Researcher: The surface in question is a helix and its neighbouring loops on a Mur ligase family glutamate ligase domain protein from Ecdysozoa. A nanobody covers it.

Target: MLAVAAVVQSLGLDLSKLPLALENFGVTKGRGSIHKAKYNGKCVHLIDDFYNANPASMKAAIRTLGTYSNRRKVALLGDMLELGNESVMFHTKLLDFIIECGTNKVYAVGKFMLELYRILPSNIKGTHFSDTNQPKSDLSNIVQNNDVILVKGSRGMEMNLIVQRFIVEY

Starting nanobody: QVQLQESGGGLVQAGGSLRLSCVASGRTLSTDNIVWFRQAPGKERKFVAAIVGSGTFFAESVKGRFTISRDNAKNTVHLQMNSLKPEDTAVYYCHSWGSDNYGHYWGKGTQVTVSS

Modelled complex:
Amino acid sequence: MLAVAAVVQSLGLDLSKLPLALENFGVTKGRGSIHKAKYNGKCVHLIDDFYNANPASMKAAIRTLGTYSNRRKVALLGDMLELGNESVMFHTKLLDFIIECGTNKVYAVGKFMLELYRILPSNIKGTHFSDTNQPKSDLSNIVQNNDVILVKGSRGMEMNLIVQRFIVEY
Amino acid sequence: QVQLQESGGGLVQAGGSLRLSCVASGRTLSTDNIVWFRQAPGKERKFVAAIVGSGTFFAESVKGRFTISRDNAKNTVHLQMNSLKPEDTAVYYCHSWGSDNYGHYWGKGTQVTVSS
């Protein structure tokens, strides 16, 4: 999945048809895979990729989200931990990738993600949360039918607790 | 059928200016998010500039030299490129993503060549 999207994007080809082809495969085989899921009767595609949150993996996950066309693309992003003195810069630099990949709404979790949240364009800016407790209870306001939703952050951010609120179809 | 068309590319000496235009047919751009990308030969495509909502955004390499604007009456977005450098040589692509249908639309690109 990621390798195909990366090749298509590097060639500058029309990506509008790629998400349809990926959707028709309907296959999840590895860790950090795309899953069909439900929340309160809303059917979504869920990308749960929360094990290796660093700048490179975060950018790759946002690009994967961006391969979907004709669906609202939602990113729930938690802090990337253990990045040292440049942590704020690594988080705020994600803005360019969020924009280039056509992300429709961004929800931010954690203190470093607050700095990204502050610079998000208003029409893609969701809500900022200090931890995962509030997003779990706010999912009815976050999720829309036919969304593609990325959930990602460092393991210590416990972003998996948000994923547990979905009924994942295997 | 939605089509995006870039124009305004060409050959220019270093230090010069060009103004690129992206015009749409089959779709009104006024509420779309518009992103300019560029791709040099043998390189990956890179973000240049965007209008997203009411905000404008620029890659670090072009901040202070490039500006971006909408002309909704002409269904057009412009990229003004000043103080051009040889490193700005690339094919420039206009990309639109619609807030109403979440579709992605690409132009075919316009060549910009900056001679030293």
């Amino acid at each position: 999945m990621l390798a195909v999207a990366a090749v298509v994007q590097s060639l500058g080809l029309d990506l509008s048809k790629l998400p349809l082809a990926l959707e028709n495969f309907g296959v999840t085989k590895g860790r950090g895979s795309i899953h069909k899921a439900k929340y309160n009767g809303k059917c979504v595609h869920l990308i749960d990729d929360f094990y290796n949150a660093n700048p490179a993996s975060m950018k790759a996950a946002i690009r994967t989200l961006g391969t979907y066309s004709n669906r609202r693309k939602v990113a729930l992003l938690g802090d990337m931990l253990e990045l040292g003195n440049e942590s704020v810069m690594f988080h705020t630099k994600l803005l360019d990738f969020i924009i280039e990949c056509g992300t429709n709404k961004v929800y931010a979790v954690g203190k470093f993600m607050l700095e990204l949240y502050r610079i998000l364009p208003s029409n893609i800016k969701g809500t900022h949360f200090s931890d995962t407790n509030q997003p779990k209870s706010d999912l009815s306001n976050i999720v829309q039918n036919n969304d593609v939703i990325l959930v990602k952050g460092s393991r210590g951010m416990e972003m998996n607790l948000i994923v547990q609120r979905f009924i994942v179809e295997y | 059928q939605v089509q995006l068309q870039e124009s305004g590319g060409g050959l220019v000496q270093a230090g010069g200016s060009l103004r690129l235009s992206c015009v749409a047919s089959g779709r009104t751009l006024s509420t779309d998010n518009i992103v300019w990308f560029r791709q040099a030969p043998g390189k990956e495509r890179k973000f240049v500039a965007a209008i997203v909502g009411s905000g404008t955004f620029f890659a670090e390499s072009v901040k202070g030299r490039f500006t971006i604007s909408r002309d909704n009456a002409k269904n057009t977005v412009h990229l003004q490129m000043n103080s051009l450098k040889p490193e700005d040589t690339a094919v420039y692509y206009c990309h639109s993503w619609g807030s109403d249908n979440y579709g992605h639309y690409w132009g075919k690109g316009t060549q910009v060549t900056v001679s030293s």

Modeller: Every structure and binding effect discussed here is computed, not measured. Numbering runs sequentially along each chain. The binder's CDR2 loop covers hydrophobic target residues Leu95, Ile99 and Pro121, while CDR3 meets the more polar stretches Asn70 to Lys73 and Gly102 to Asn104.

Researcher: The start is our incumbent, the design to beat. Would p.Val52Ala with p.Tyr102Ile bind better?

Modeller: Probably not; it is predicted to fall far short. In CDR2, alanine offers less to target Ile99 and Pro121. In CDR3, isoleucine replaces a tyrosine lying against target Asn70, Arg71, Arg72 and Asn104. No reliable pose emerges, so lost packing is only an inference.

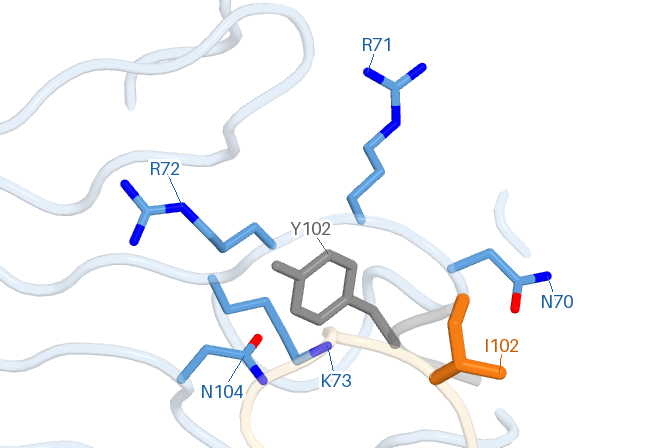
Binder edit p.Tyr102Ile, old side chain gray and new orange, with target Asn70, Arg71 and Arg72 in blue. Dashes in these pictures mark polar contacts in a single prediction; the discussion ignores those that don't recur across predictions.

Researcher: Do p.Val35Tyr, p.Val52Ile, p.Phe57Gln and p.Ala59Val improve affinity?

Modeller: No, predicted affinity drops sharply. These CDR1 and CDR2 edits leave the binder's placement uncertain. Polar glutamine may poorly replace the ring covering target Leu95, Ile99 and Pro121, though the three enlarged side chains could also crowd the interface.

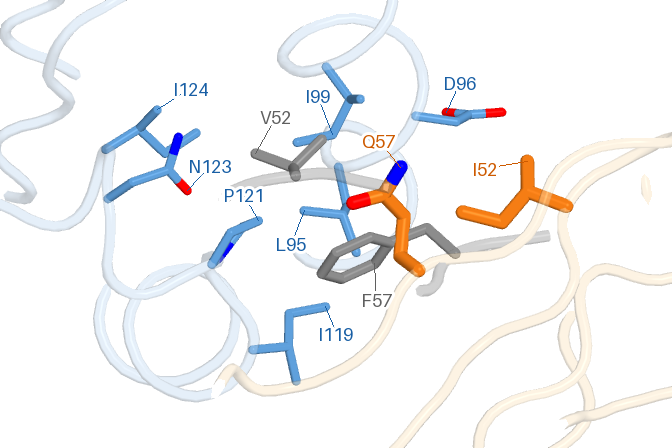
Edits p.Phe57Gln and p.Val52Ile with target Leu95, Ile99 and Pro121.

Researcher: Summarise the effect of p.Phe57Tyr with p.Trp97Tyr.

Modeller: Essentially unaltered predicted binding, so the incumbent stays. Binder Tyr57 keeps the same partners, and Tyr97 in CDR3 adds a hydrogen bond to the target's Thr103 backbone. The pose shifts, gaining bonds to target Asn104 but losing one to Asn70, so the changes may cancel.

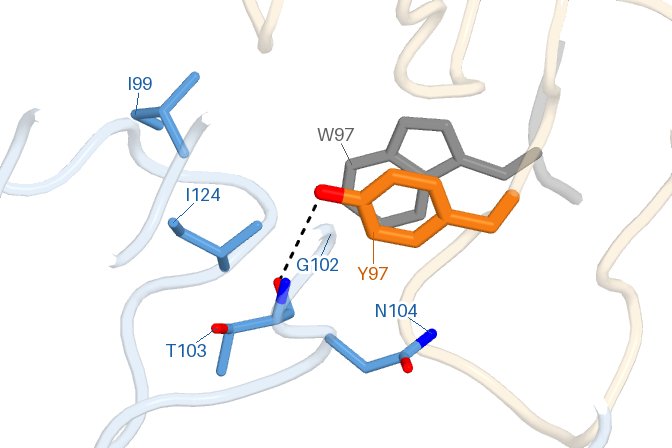
Edit p.Trp97Tyr with target Gly102, Thr103 and Asn104.

Researcher: Does combining p.Phe57Tyr, p.Trp97Tyr, p.Asn101Ser and p.Tyr102Pro reduce affinity?

Modeller: No, predicted affinity increases, and all four carry forward. Binder Asn101 only grazes target Asn70, whereas Ser101 bonds through its backbone to target Asn104. Binder Pro102 moves a backbone bond from target Asn70 to Arg71, and binder Asp100 gains a salt bridge to target Arg72. Since the tyrosines alone make little difference, the added pair probably helps, perhaps by reshaping CDR3.

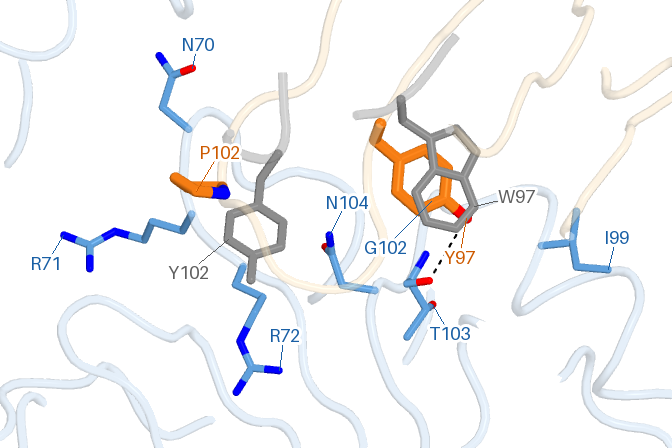
Edits p.Tyr102Pro and p.Trp97Tyr with target Asn70, Arg71 and Thr103.

Researcher: Would a variant with p.Val52Leu, p.Tyr97Ala and p.Ser99Asp beat the new incumbent?

Modeller: Probably not; it is predicted to be far weaker, without a dependable pose. Alanine removes the ring against target Gly102 to Asn104, a plausible cost. Aspartate also adds charge where serine meets target Asn123, and leucine adds bulk near Ile99.

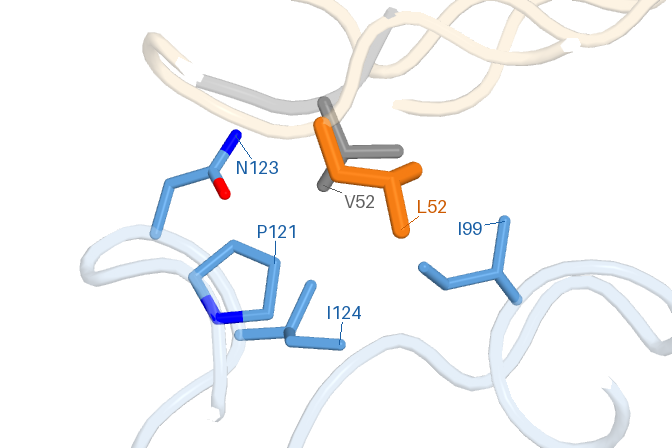
Edit p.Val52Leu, laid onto the earlier pose, with target Ile99 and Pro121.

Researcher: Tell me whether p.Thr28Asn with p.Tyr97Trp improves affinity.

Modeller: No, computed affinity drops. Binder position 28, in CDR1, makes no lasting contact either way, so position 97 is the likelier cause. Tryptophan reaches target Ile124 but loses the Thr103 backbone bond, and the salt bridge to target Arg72 disappears.

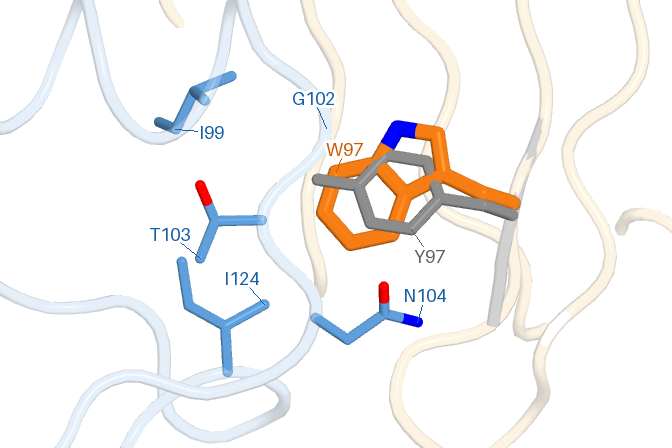
Edit p.Tyr97Trp with target Thr103, Asn104 and Ile124.

Researcher: What is the consequence of p.Val52Thr, p.Gly53Leu, p.Ser101Asn and p.His104Asn?

Modeller: Greatly reduced predicted binding. Threonine brings polarity beside target Ile99, leucine adds bulk near Asn123, and the CDR3 edits replace two residues bonded to target Asn104. Without a trustworthy pose, this trial cannot separate those possibilities.

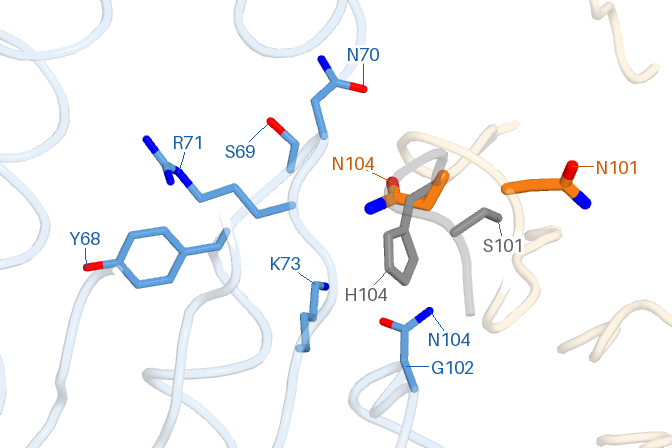
Edits p.His104Asn and p.Ser101Asn, laid onto the earlier pose, with target Lys73, Gly102 and Asn104.

Researcher: Do p.Gly53Ala, p.Tyr97Asp, p.Ser99Tyr and p.Asp100Gly reduce affinity?

Modeller: Yes, modelled affinity falls steeply, and no clear pose forms. The binder gives up both the Tyr97 ring and the carboxylate that bridges target Arg72 and Lys105. Either loss could matter, as could added bulk near target Asn123.

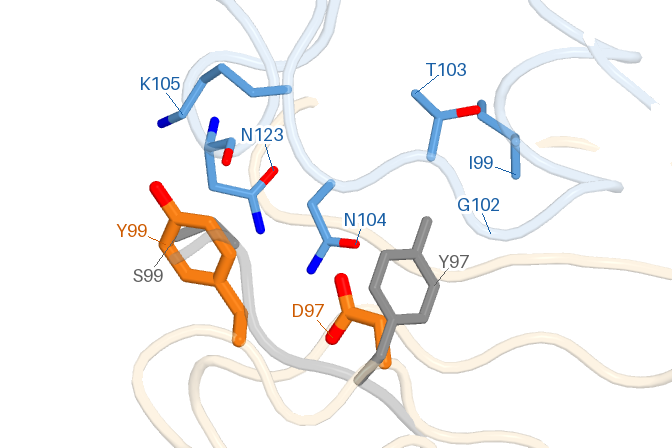
Edits p.Tyr97Asp and p.Ser99Tyr, laid onto the earlier pose, with target Thr103, Asn104 and Asn123.

Researcher: If built, would a variant with p.Leu29Ala, p.Gly53Asp, p.Tyr57Phe and p.Tyr97Trp beat the incumbent?

Modeller: Probably not; predictions put it far behind, with its placement unresolved. Tryptophan may again forfeit the bond to target Thr103, while aspartate near target Asn123 could strain CDR2 by replacing a flexible glycine. Binder Leu29 has no stable target contact to lose.

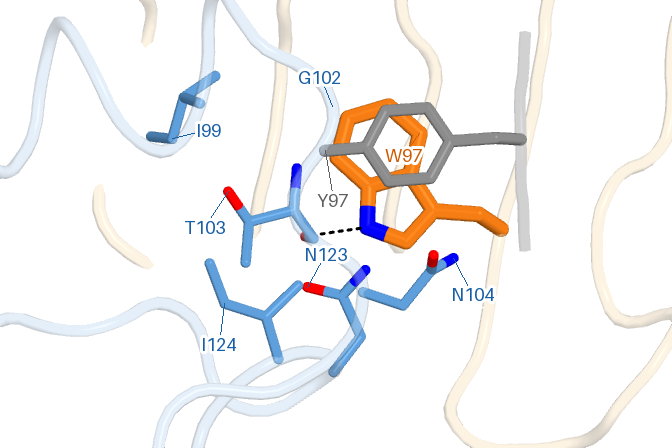
Edit p.Tyr97Trp with target Gly102, Thr103 and Asn104.

Researcher: Does p.Tyr57Trp with p.Gly98Leu improve affinity?

Modeller: No, predicted affinity drops heavily. Binder Trp57 keeps its hydrophobic partners and adds a hydrogen bond to target Asp96, while binder Leu98 retains the backbone bond to target Asn104. But the pose shifts, and CDR3 loses its bond to target Arg71, its bridge to Arg72 and packing against Asn123. Those losses may outweigh the local gain.

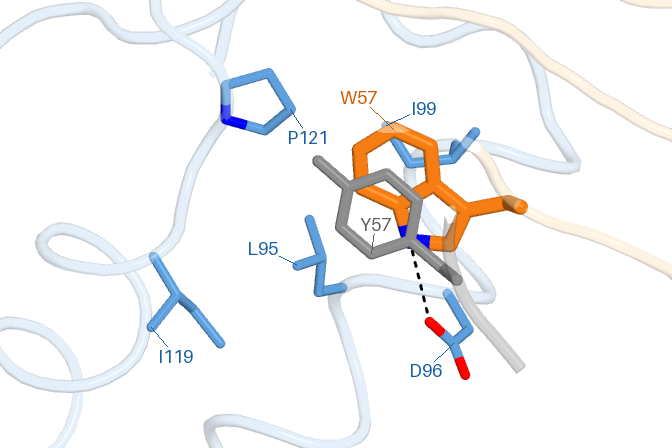
Edit p.Tyr57Trp with target Leu95, Asp96 and Ile99.

Researcher: Summarise what p.Asn33Phe with p.Pro102Thr does.

Modeller: Much weaker predicted binding, with no convincing pose. In CDR1, phenylalanine cannot reproduce asparagine's hydrogen bond to target Asn123. Threonine may also loosen CDR3 where proline rests against target Asn70 and Arg71.

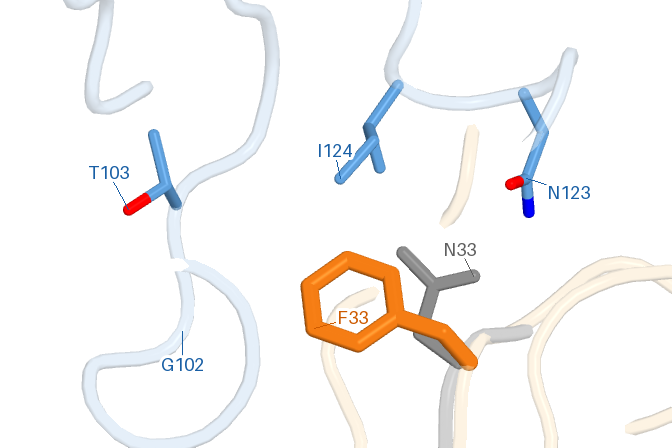
Edit p.Asn33Phe, laid onto the earlier pose, with target Asn123 and Ile124.

Researcher: Do p.Leu29Ile, p.Val52Tyr and p.Gly55Gln reduce affinity?

Modeller: No, computed affinity rises, making this the incumbent. Binder Tyr52 keeps valine's contacts with target Ile99 and Pro121 and extends to Asn123 and Ile124. Binder Gln55 hydrogen-bonds to target Ser122, both backbone and side chain, where glycine has no lasting contact. Position 29 stays off the interface, so broader CDR2 coverage is the likely explanation.

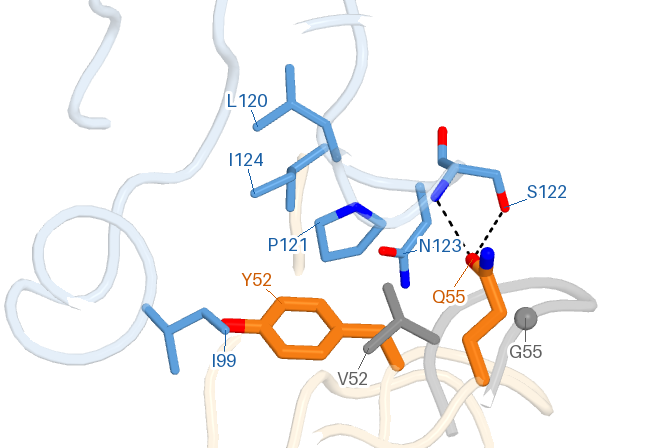
Edits p.Val52Tyr and p.Gly55Gln with target Pro121, Ser122 and Asn123.

Researcher: Would adding p.Ser54Asp and p.Gly103Asp beat that?

Modeller: Most likely, yes; predicted binding improves, and both are kept. The contacts do not really explain why. Binder position 54, in CDR2, still has no steady partner, and Asp103 in CDR3 merely brushes target Asn70. The shifted pose regains packing against target Asn123 but loses interactions with Lys73, Asn104 and Lys105.

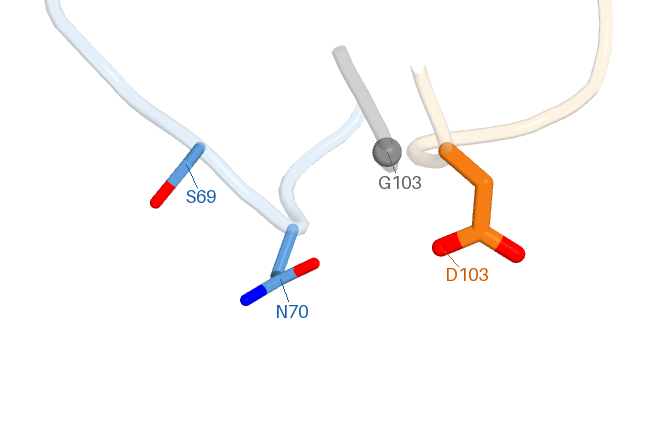
Edit p.Gly103Asp with target Ser69 and Asn70.

Researcher: Tell me whether p.Tyr52Val, p.Tyr57Asn and p.Asp100Glu improve affinity.

Modeller: No, modelled affinity drops greatly. Valine loses target Asn123 and Ile124, and asparagine loses Leu95 and Pro121. Binder Glu100 forms salt bridges with target Arg72 and Lys105, which the incumbent's aspartate only skims, but these apparently cannot replace the aromatic packing.

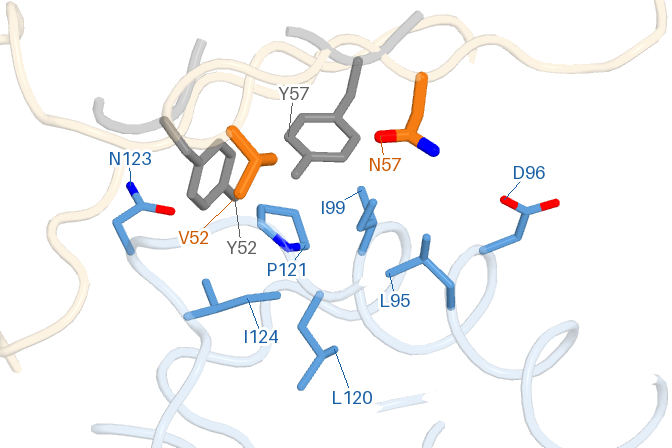
Edits p.Tyr52Val and p.Tyr57Asn with target Leu95, Ile99 and Pro121.

Researcher: What is the consequence of p.Gln55Leu with p.Tyr97Ser?

Modeller: Sharply reduced predicted binding, with no reliable placement. Leucine's side chain cannot hydrogen-bond to target Ser122. Serine keeps a hydroxyl but probably lacks tyrosine's reach to target Thr103, as well as its packing surface.

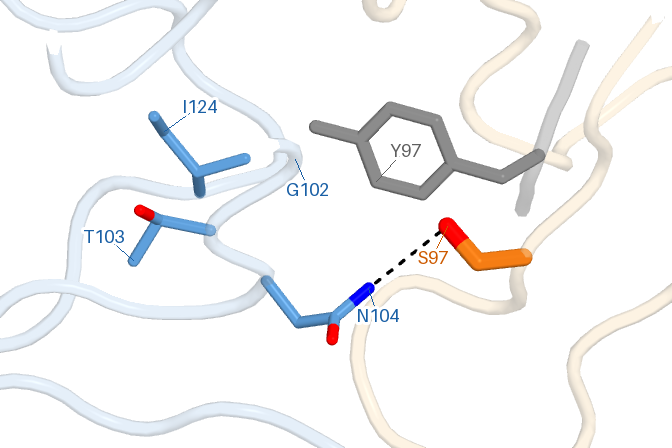
Edit p.Tyr97Ser with target Gly102, Thr103 and Asn104.

Researcher: Does p.Gln55Ser with p.Tyr57Ile reduce affinity?

Modeller: Yes, predicted affinity decreases. The shorter serine loses the bonds to target Ser122, while isoleucine holds target Ile99 and Pro121 but loses Leu95. Reach seems to matter even when polarity or hydrophobicity is preserved.

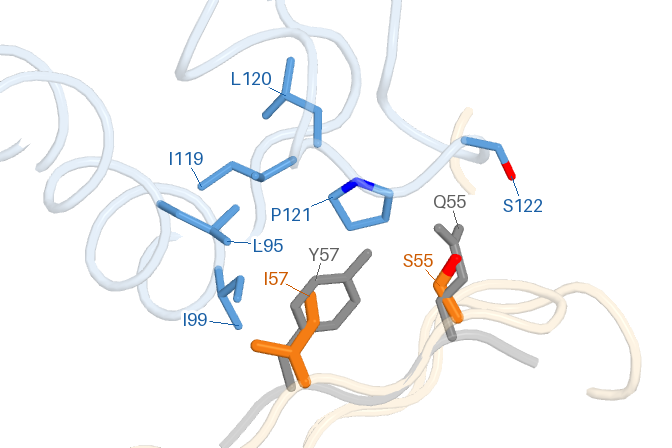
Edits p.Tyr57Ile and p.Gln55Ser with target Leu95, Pro121 and Ser122.

Researcher: Which design is best overall?

Modeller: The incumbent carrying p.Leu29Ile, p.Val52Tyr, p.Ser54Asp, p.Gly55Gln, p.Phe57Tyr, p.Trp97Tyr, p.Asn101Ser, p.Tyr102Pro and p.Gly103Asp. It is predicted to bind far better than the start, through a confidently modelled interface.

Sequence: QVQLQESGGGLVQAGGSLRLSCVASGRTISTDNIVWFRQAPGKERKFVAAIYGDQTYFAESVKGRFTISRDNAKNTVHLQMNSLKPEDTAVYYCHSYGSDSPDHYWGKGTQVTVSS

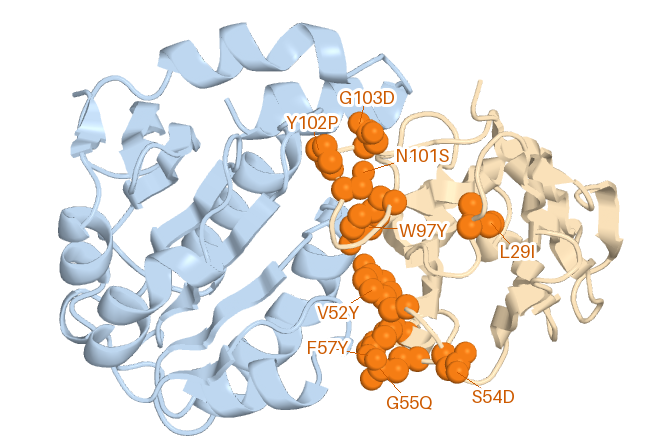
The final complex, target pale blue and binder pale orange, with side chains that differ from the start as orange spheres.

Researcher: What does this target want from a binder?

Modeller: The predictions favor tyrosines at binder positions 52 and 57 over the target's hydrophobic patch around Ile99 and Pro121, with framework Phe37 and Phe47 against the target helix. At the polar rim, they favor binder Gln55 reaching target Ser122 and binder Asn33 bonding to target Asn123. In CDR3, they favor Tyr97 for packing and a bond to the target's Thr103 backbone, Gly98, Ser99 and Ser101 for backbone bonds to target Asn104, and Pro102 against target Asn70 and Arg71.

They disfavor variants that shrink those tyrosines, replace binder Gly53, or put bulk at binder positions 33, 98 or 99. Because every trial combines edits, these preferences are inferences. An added hydrogen bond or salt bridge is best judged alongside what the rest of the interface loses.